Scientist: How does a nanobody cover a surface where greasy side chains sit among backbone hydrogen-bonding groups and charges of both signs? That is the problem posed by this site on a cupin domain-containing protein from Eubacteriales.

The target is: MNTVNMRLIPITPFKDSRGSLKKILKKSNMSKDLNIDEAYVLYSEKGAIRGNHYHKETTEYFCVLKGSIKFAMKGFGKEYIEEISIHEGDNIVIEVPPLTAHAIINEEDEKAIVLVLSTREYDENSTDTYKEVLY

The starting nanobody is: DVQLVESGGGLVQAGGSLGLSCAASGTSYKWFLMGWYRQAPGKQREMVATSTNQGDTDYADSAKGRFTISRDNAKNTVYLQMNSLKPEDTAVYYCNYLAFRKDKRNKSYWGQGTQVTVSS

The predicted pose of the binder on its target:
């Protein structure tokens, strides 16, 4: 049915008179035996395209904190590109496993803010990043 | 358009159980989330449980341990098993289908609702 191995993980904000809290990622929602080694925030301007790559060993988790992002994805060796748009209020974390090419696109006027959690710390001298242009 | 048909509501005594089902028909989406929301008189509609088309789930705190959401992908149907029911679970229960789209904001479809009444 799905041509890519990504997962959508639903989350529910806790709300009260003080505001709201989102538990972005719990160990119980992660694929087995993974650890988060790096977290960062992506500030995506109108028209920005990030990614256009896949990883051989790294799993990444994406959560749109503000604005909207189009995710383009393709499984390794597959022919078709899947695309979906996620908005801050959708309350979804996207798990992108290894061998899933992905691009992260802001086509809206509003700047987007995306939290990214990665199972591998980035090292520019020993990357797990392989270019594959989707978008 | 997605059309939703809920069933399974009714009257039940406190401590009892009730199963709800919701069948989705019409437009097909590859990426979607279905769930159950409820609205008691004078209150805002609140999430009870959700499930993605891949089976990942989430629950409101009030439902954890008592309610179970499940799916039949072949029938495009979601179920809510409600156990240990309390009078405060009395509400109209609505099925929701949230479709993730390529070039547009998501699209939410709602059922007409089914009444669940829990007597003391």
């Amino acid at each position: 049915m799905n041509t890519v191995n990504m997962r959508l993980i639903p989350i529910t904000p806790f709300k009260d008179s003080r505001g709201s809290l989102k538990k972005i990622l719990k160990k119980s929602n992660m694929s087995k035996d993974l650890n988060i080694d790096e977290a960062y925030v992506l500030y995506s301007e109108k028209g920005a395209i990030r990614g256009n790559h896949y990883h051989k060993e790294t799993t990444e988790y994406f959560c749109v904190l503000k604005g909207s992002i189009k995710f383009a994805m393709k499984g390794f060796g597959k022919e078709y590109i899947e695309e979906i748009s996620i908005h801050e209020g959708d309350n979804i974390v996207i798990e992108v496993p290894p061998l899933t090419a992905h691009a992260i696109i802001n086509e809206e006027d509003e700047k987007a803010i995306v939290l990214v959690l990665s199972t591998r710390e980035y090292d520019e001298n020993s990357t797990d990043t392989y270019k594959e242009v989707l978008y | 358009d997605v059309q939703l048909v809920e069933s399974g509501g009714g009257l039940v005594q406190a401590g009892g159980s009730l199963g709800l089902s919701c069948a989705a028909s019409g437009t097909s989406y590859k990426w979607f989330l279905m769930g159950w929301y409820r609205q008691a008189p004078g209150k805002q509609r609140e999430m009870v449980a959700t499930s993605t088309n891949q089976g990942d789930t989430d629950y409101a705190d009030s439902a954890k341990g008592r309610f179970t959401i499940s799916r039949d992908n072949a029938k495009n149907t979601v179920y809510l098993q409600m156990n240990s029911l309390k009078p405060e679970d009395t509400a109209v229960y609505y099925c929701n289908y949230l479709a993730f789209r390529k070039d547009k904001r998501n699209k939410s479809y709602w059922g007409q609702g089914t009444q669940v009444t829990v007597s003391s």

Colleague: Every structure and outcome here is computed, not measured. Numbering runs sequentially along each chain, without an antibody scheme. Of the binder's recognition loops, CDR1 sets W31 against target V4, M6 and I84, CDR2 follows target M6 to T12, and CDR3 meets the strand around target S85.

Scientist: What does K102A in CDR3 do?

Colleague: It ranks far lower than the start. Binder K102 rests against target E83, and its backbone hydrogen-bonds to target S85. The variant cannot be placed reliably, and since alanine could make the same bond, the cause is unclear.

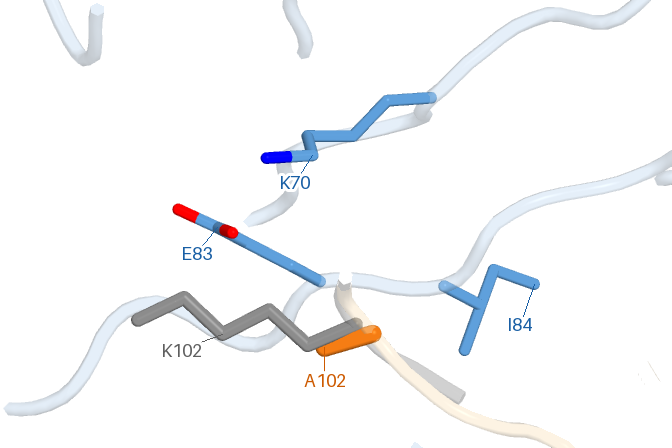
Binder K102A near target K70, E83 and I84, with the old side chain gray, the new one orange and target residues blue. Here and below, any dashes link polar atoms that lie close in one sampled model; only those that persist from model to model count as bonds in the text.

Scientist: And T52D in CDR2 with F100L in CDR3?

Colleague: The pair ranks far worse, with no dependable geometry. Binder T52 lies against target L8 and P10, while binder F100 covers a patch including target L8, I84 and I92. Either burying a charge or losing the broad ring could be responsible.

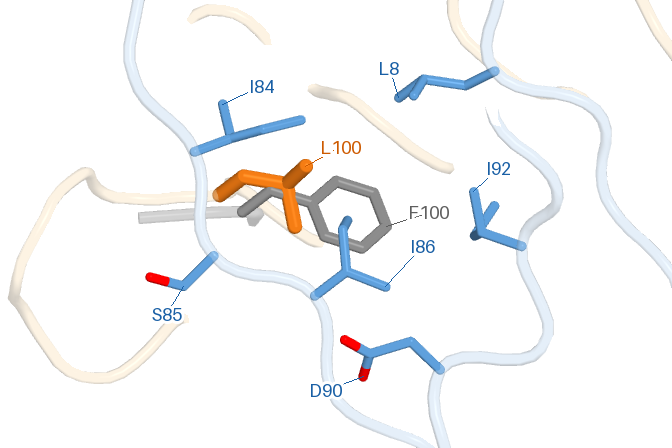
F100L, overlaid on the earlier pose, near target L8, I84 and I92.

Scientist: What about N53D in CDR2 with R105Q in CDR3?

Colleague: Predicted affinity is far lower, and placement is uncertain. Binder N53 only grazes target N2, but binder R105 hydrogen-bonds to target S68 and H87. Glutamine may not reach them, though the round cannot separate the replacements.

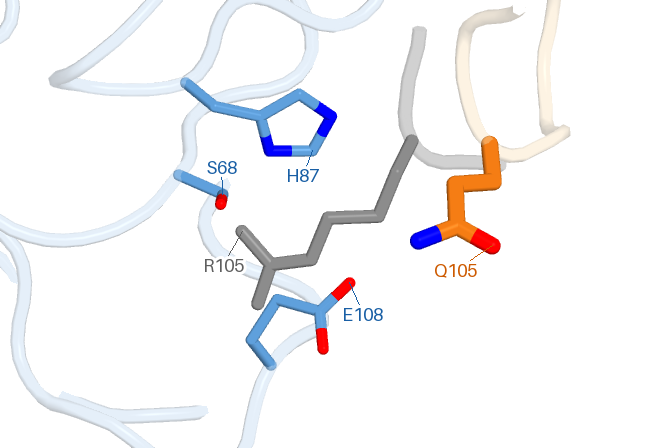
R105Q, overlaid on the earlier pose, near target S68 and H87.

Scientist: How does K30D in CDR1 fare with D56L in CDR2?

Colleague: It ranks far lower, without a trustworthy pose. Binder K30 forms a salt bridge with target E82, as binder D56 does with target R7. Reversing one charge and deleting the other presumably sacrifices both attractions.

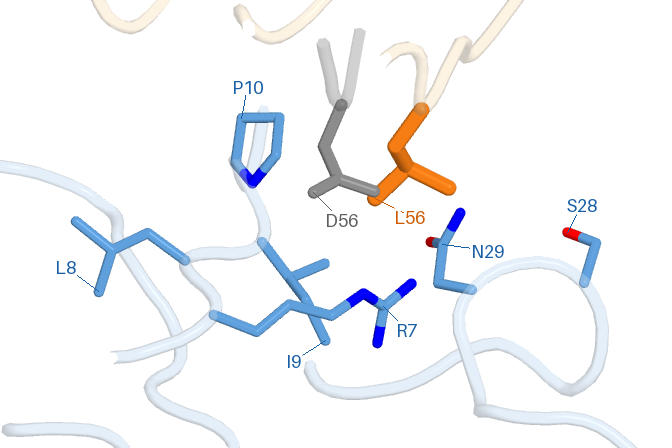
D56L near target R7, L8, I9 and P10.

Scientist: What happens with F100Y and K102D?

Colleague: This round ranks far worse, and its contacts are uncertain. Tyrosine would bring a hydroxyl to the greasy patch around target L8, and aspartate a negative charge beside target E83. Either could be costly.

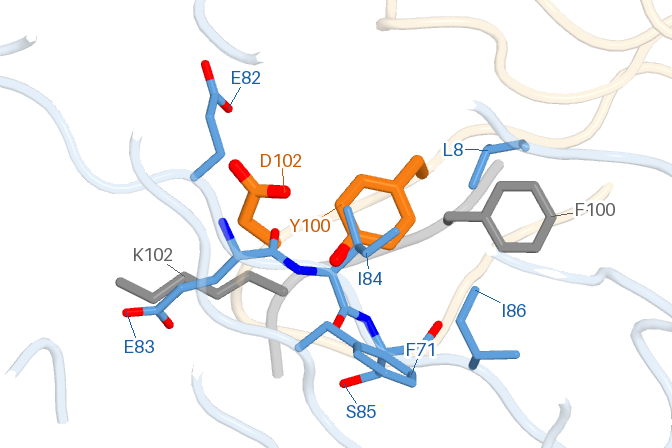
F100Y and K102D, overlaid on the earlier pose, near target L8, E83 and I84.

Scientist: And D58S in CDR2 with K102V?

Colleague: The modelled interface deteriorates. Serine keeps the hydrogen bonds to target T12 but loses touch with target I11. Valine still meets target E83, yet the backbone bonds from binder positions 101 and 102 to target S85 disappear. New contacts from binder L98 and N106 apparently do not compensate.

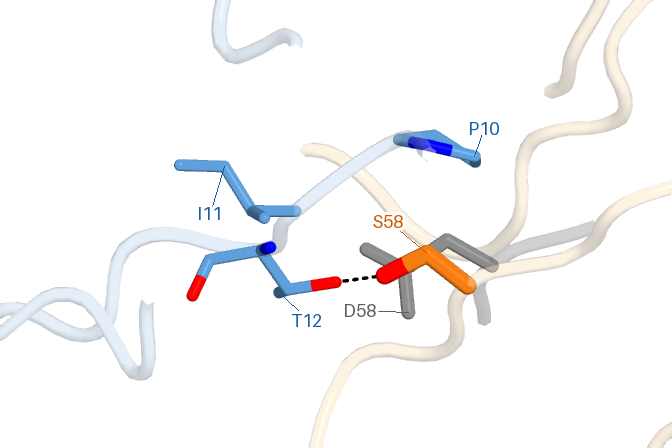
D58S near target P10, I11 and T12.

Scientist: What does L33R in CDR1 do?

Colleague: Predicted affinity is far lower, and no convincing pose emerges. Binder L33 brushes target P10 and I92, nonpolar neighbours that probably accommodate a long, charged side chain poorly.

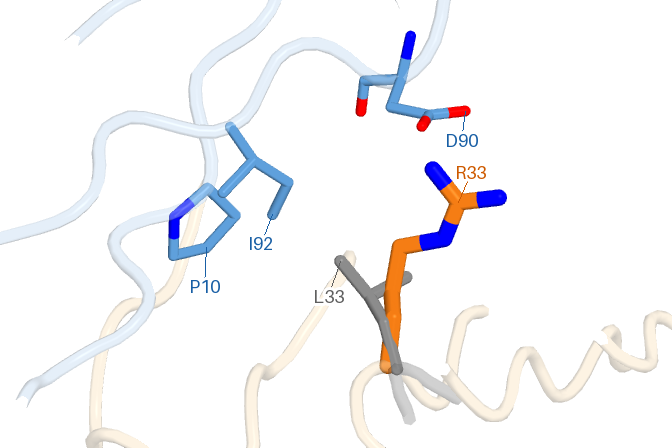
L33R, overlaid on the earlier pose, near target P10, D90 and I92.

Scientist: How about N53K with D103E in CDR3?

Colleague: They rank far lower, with placement in doubt. Binder N53 is peripheral, while binder D103 pairs with target K70 close to target E83 and E107. A longer acid might upset that charge balance, but the new lysine could also be responsible.

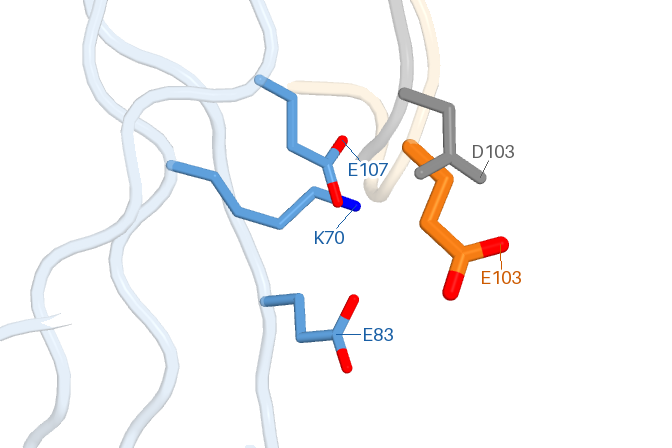
D103E, overlaid on the earlier pose, near target K70, E83 and E107.

Scientist: What of Q54D in CDR2 with K102R?

Colleague: The pair ranks far worse and cannot be positioned with confidence. Binder Q54 hydrogen-bonds to the backbone of target M6 and L8, and aspartate lacks its donor group. Arginine keeps the charge beside target E83 but adds bulk. Either change might matter.

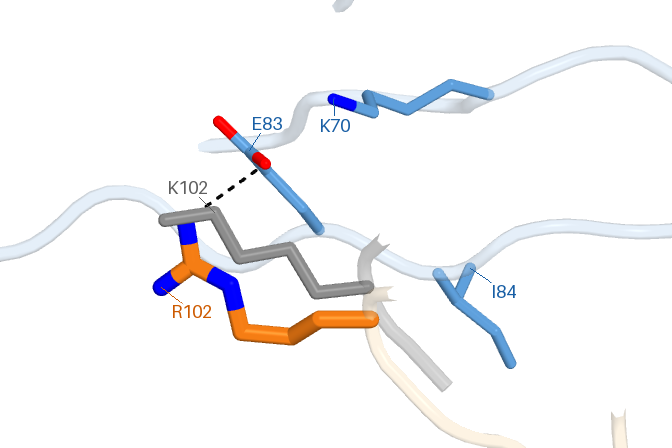
K102R near target K70, E83 and I84.

Scientist: And T57V in CDR2 with L98P in CDR3?

Colleague: The variant ranks far lower, with no reliable pose, so the start remains the running best. Contacts explain little: binder T57 skims target P10, and binder L98 has no consistent partner. Proline may distort the base of CDR3.

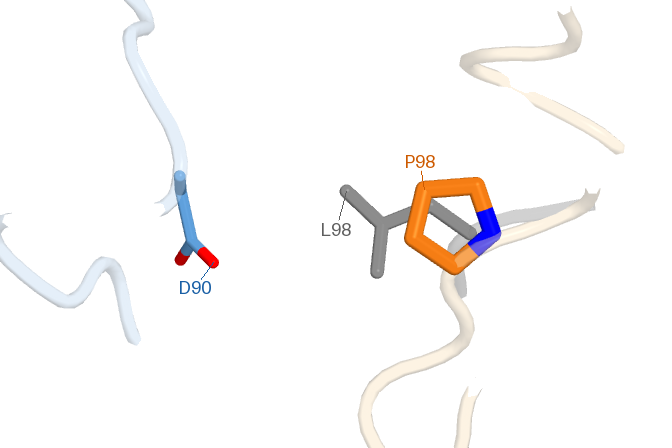
L98P, overlaid on the earlier pose, near target D90.

Scientist: What does T57A do?

Colleague: The modelled interface improves, making this the running best. Alanine, like threonine, hardly reaches target P10, so the benefit seems indirect. Binder D58 gains a salt bridge with target K26, binder L98 meets target D90, and binder N106 bonds to the backbone of target S85.

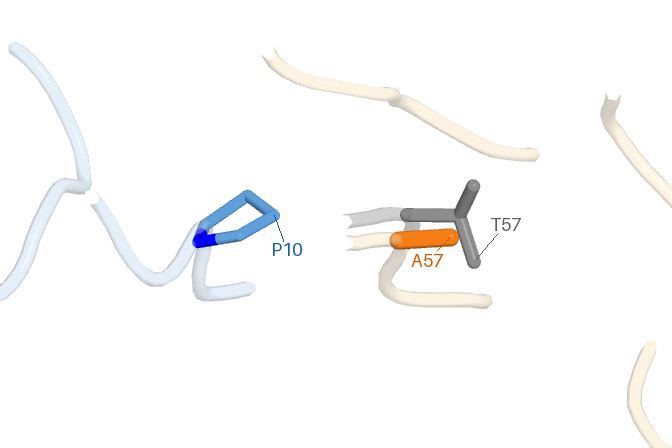
T57A near target P10.

Scientist: And T50V in CDR2?

Colleague: It ranks about the same and is not kept. Valine sits more snugly against target P10 than threonine does, without evident benefit.

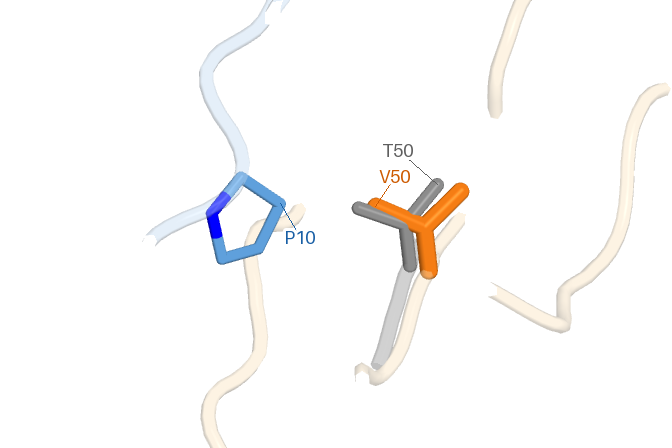
T50V near target P10.

Scientist: How about D56Q?

Colleague: Predicted affinity is lower. Glutamine still lies against target R7 but loses the salt bridge, suggesting that the charge matters. Binder L98 and N106 also lose packing against target D90 and H87, respectively.

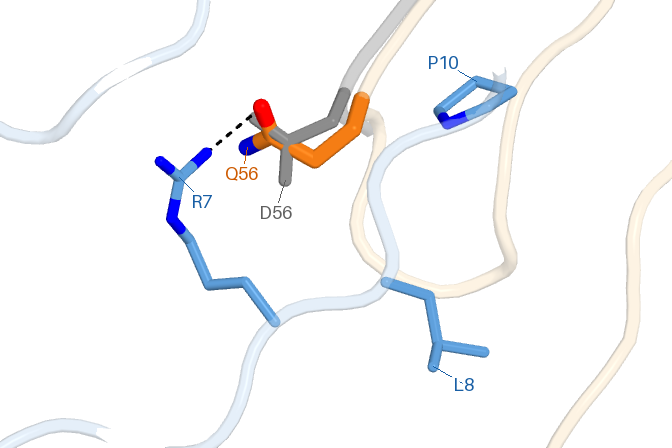
D56Q near target R7, L8 and P10.

Scientist: What happens with T52S and K102A?

Colleague: They rank higher, and both join the running best. Serine gives up target P10 but hydrogen-bonds to the backbone of target L8, while binder T50 and L33 settle against target P10 and I92. Alanine retains the lysine's contacts with target E83 and S85. Since K102A alone fares badly in the starting design, its effect apparently depends on context.

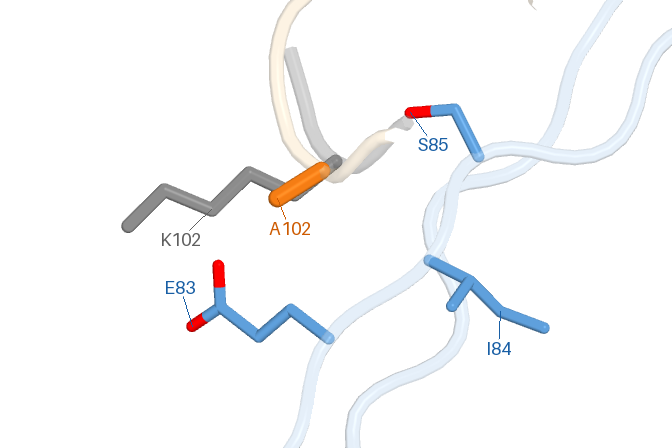
K102A near target E83, I84 and S85.

Scientist: And T50L with Q54T?

Colleague: This pair ranks better and is carried forward. Leucine maintains the contact with target P10, offering more nonpolar surface. Threonine keeps the bond to target L8, loses that to target M6 and leans on target R7. Binder D56 now touches target I9, although binder K30 and D58 lose their salt bridges. Neither replacement can be credited alone.

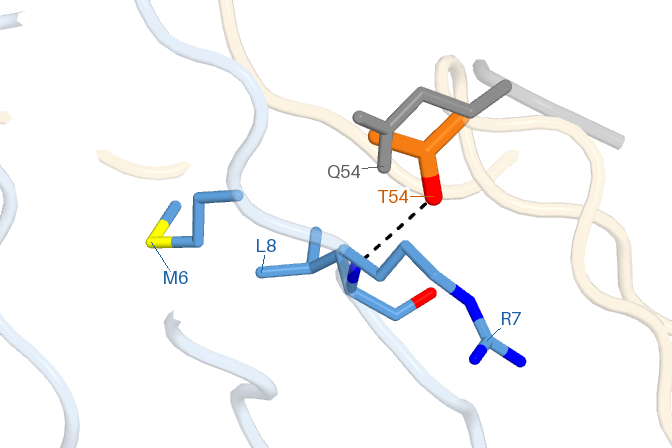
Q54T near target M6, R7 and L8.

Scientist: What about N53Y with A102M?

Colleague: The modelled interface deteriorates sharply. Tyrosine only brushes target M1 and N2, and methionine preserves alanine's contacts, but binder T54 loses its bond to target L8. Added bulk may shift CDR2, though the contacts hardly explain so large a drop.

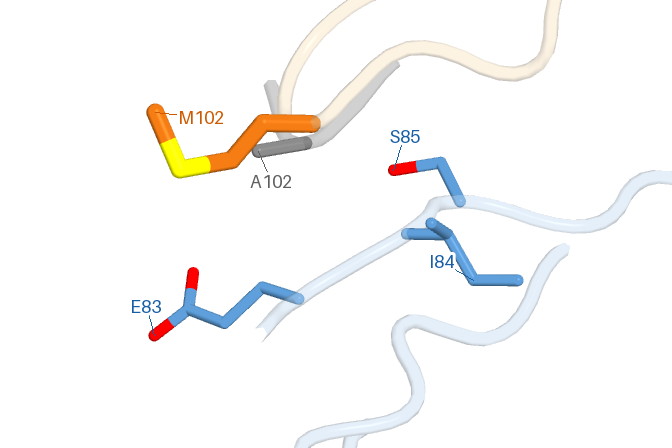
A102M near target E83, I84 and S85.

Scientist: And D58L with D103E?

Colleague: Predicted affinity is far lower. Leucine touches target P10 and I11 but forfeits the hydrogen bonds to target T12, while glutamate keeps the bridge to target K70. The lost bonds are a plausible cause, though neither replacement is isolated.

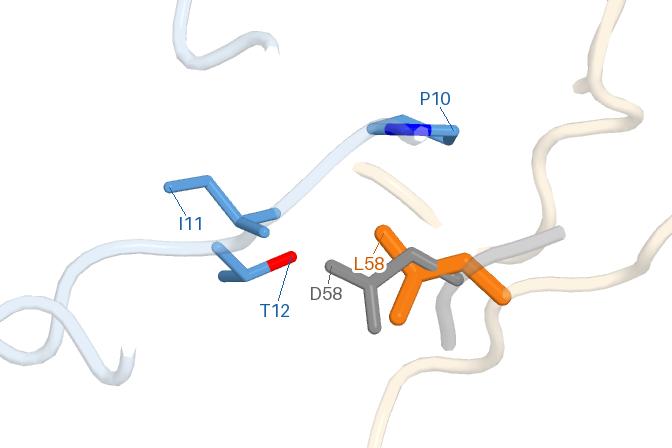
D58L near target P10, I11 and T12.

Scientist: Which design is best overall?

Colleague: The one carrying T50L, T52S, Q54T, T57A and K102A. It ranks far higher than the start, with a confidently predicted interface.

Its sequence is: DVQLVESGGGLVQAGGSLGLSCAASGTSYKWFLMGWYRQAPGKQREMVALSSNTGDADYADSAKGRFTISRDNAKNTVYLQMNSLKPEDTAVYYCNYLAFRADKRNKSYWGQGTQVTVSS

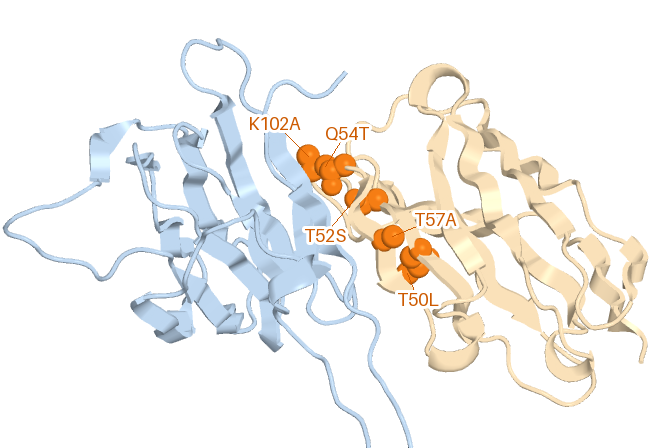
The final complex, target pale blue and binder pale orange, with side chains that differ from the start as orange spheres.

Scientist: What does this target want from a binder?

Colleague: The predictions favor small hydroxyl side chains at binder 52 and 54 for the backbone of target L8, aspartates at 56 and 58 for target R7 and T12, alanine at 57, and leucine at 50 against target P10. Binder W31 and F100 cover the hydrophobic surface, the backbone at 101 and 102 holds target S85, and binder D103 and R105 engage target K70 and H87.

The predictions disfavor arginine at binder 33 and neutralizing 56. Less certainly, because the following replacements come in pairs, they also disfavor charge at 52, 53 or 54, bulk at 53, proline at 98, and altering binder F100 or D103.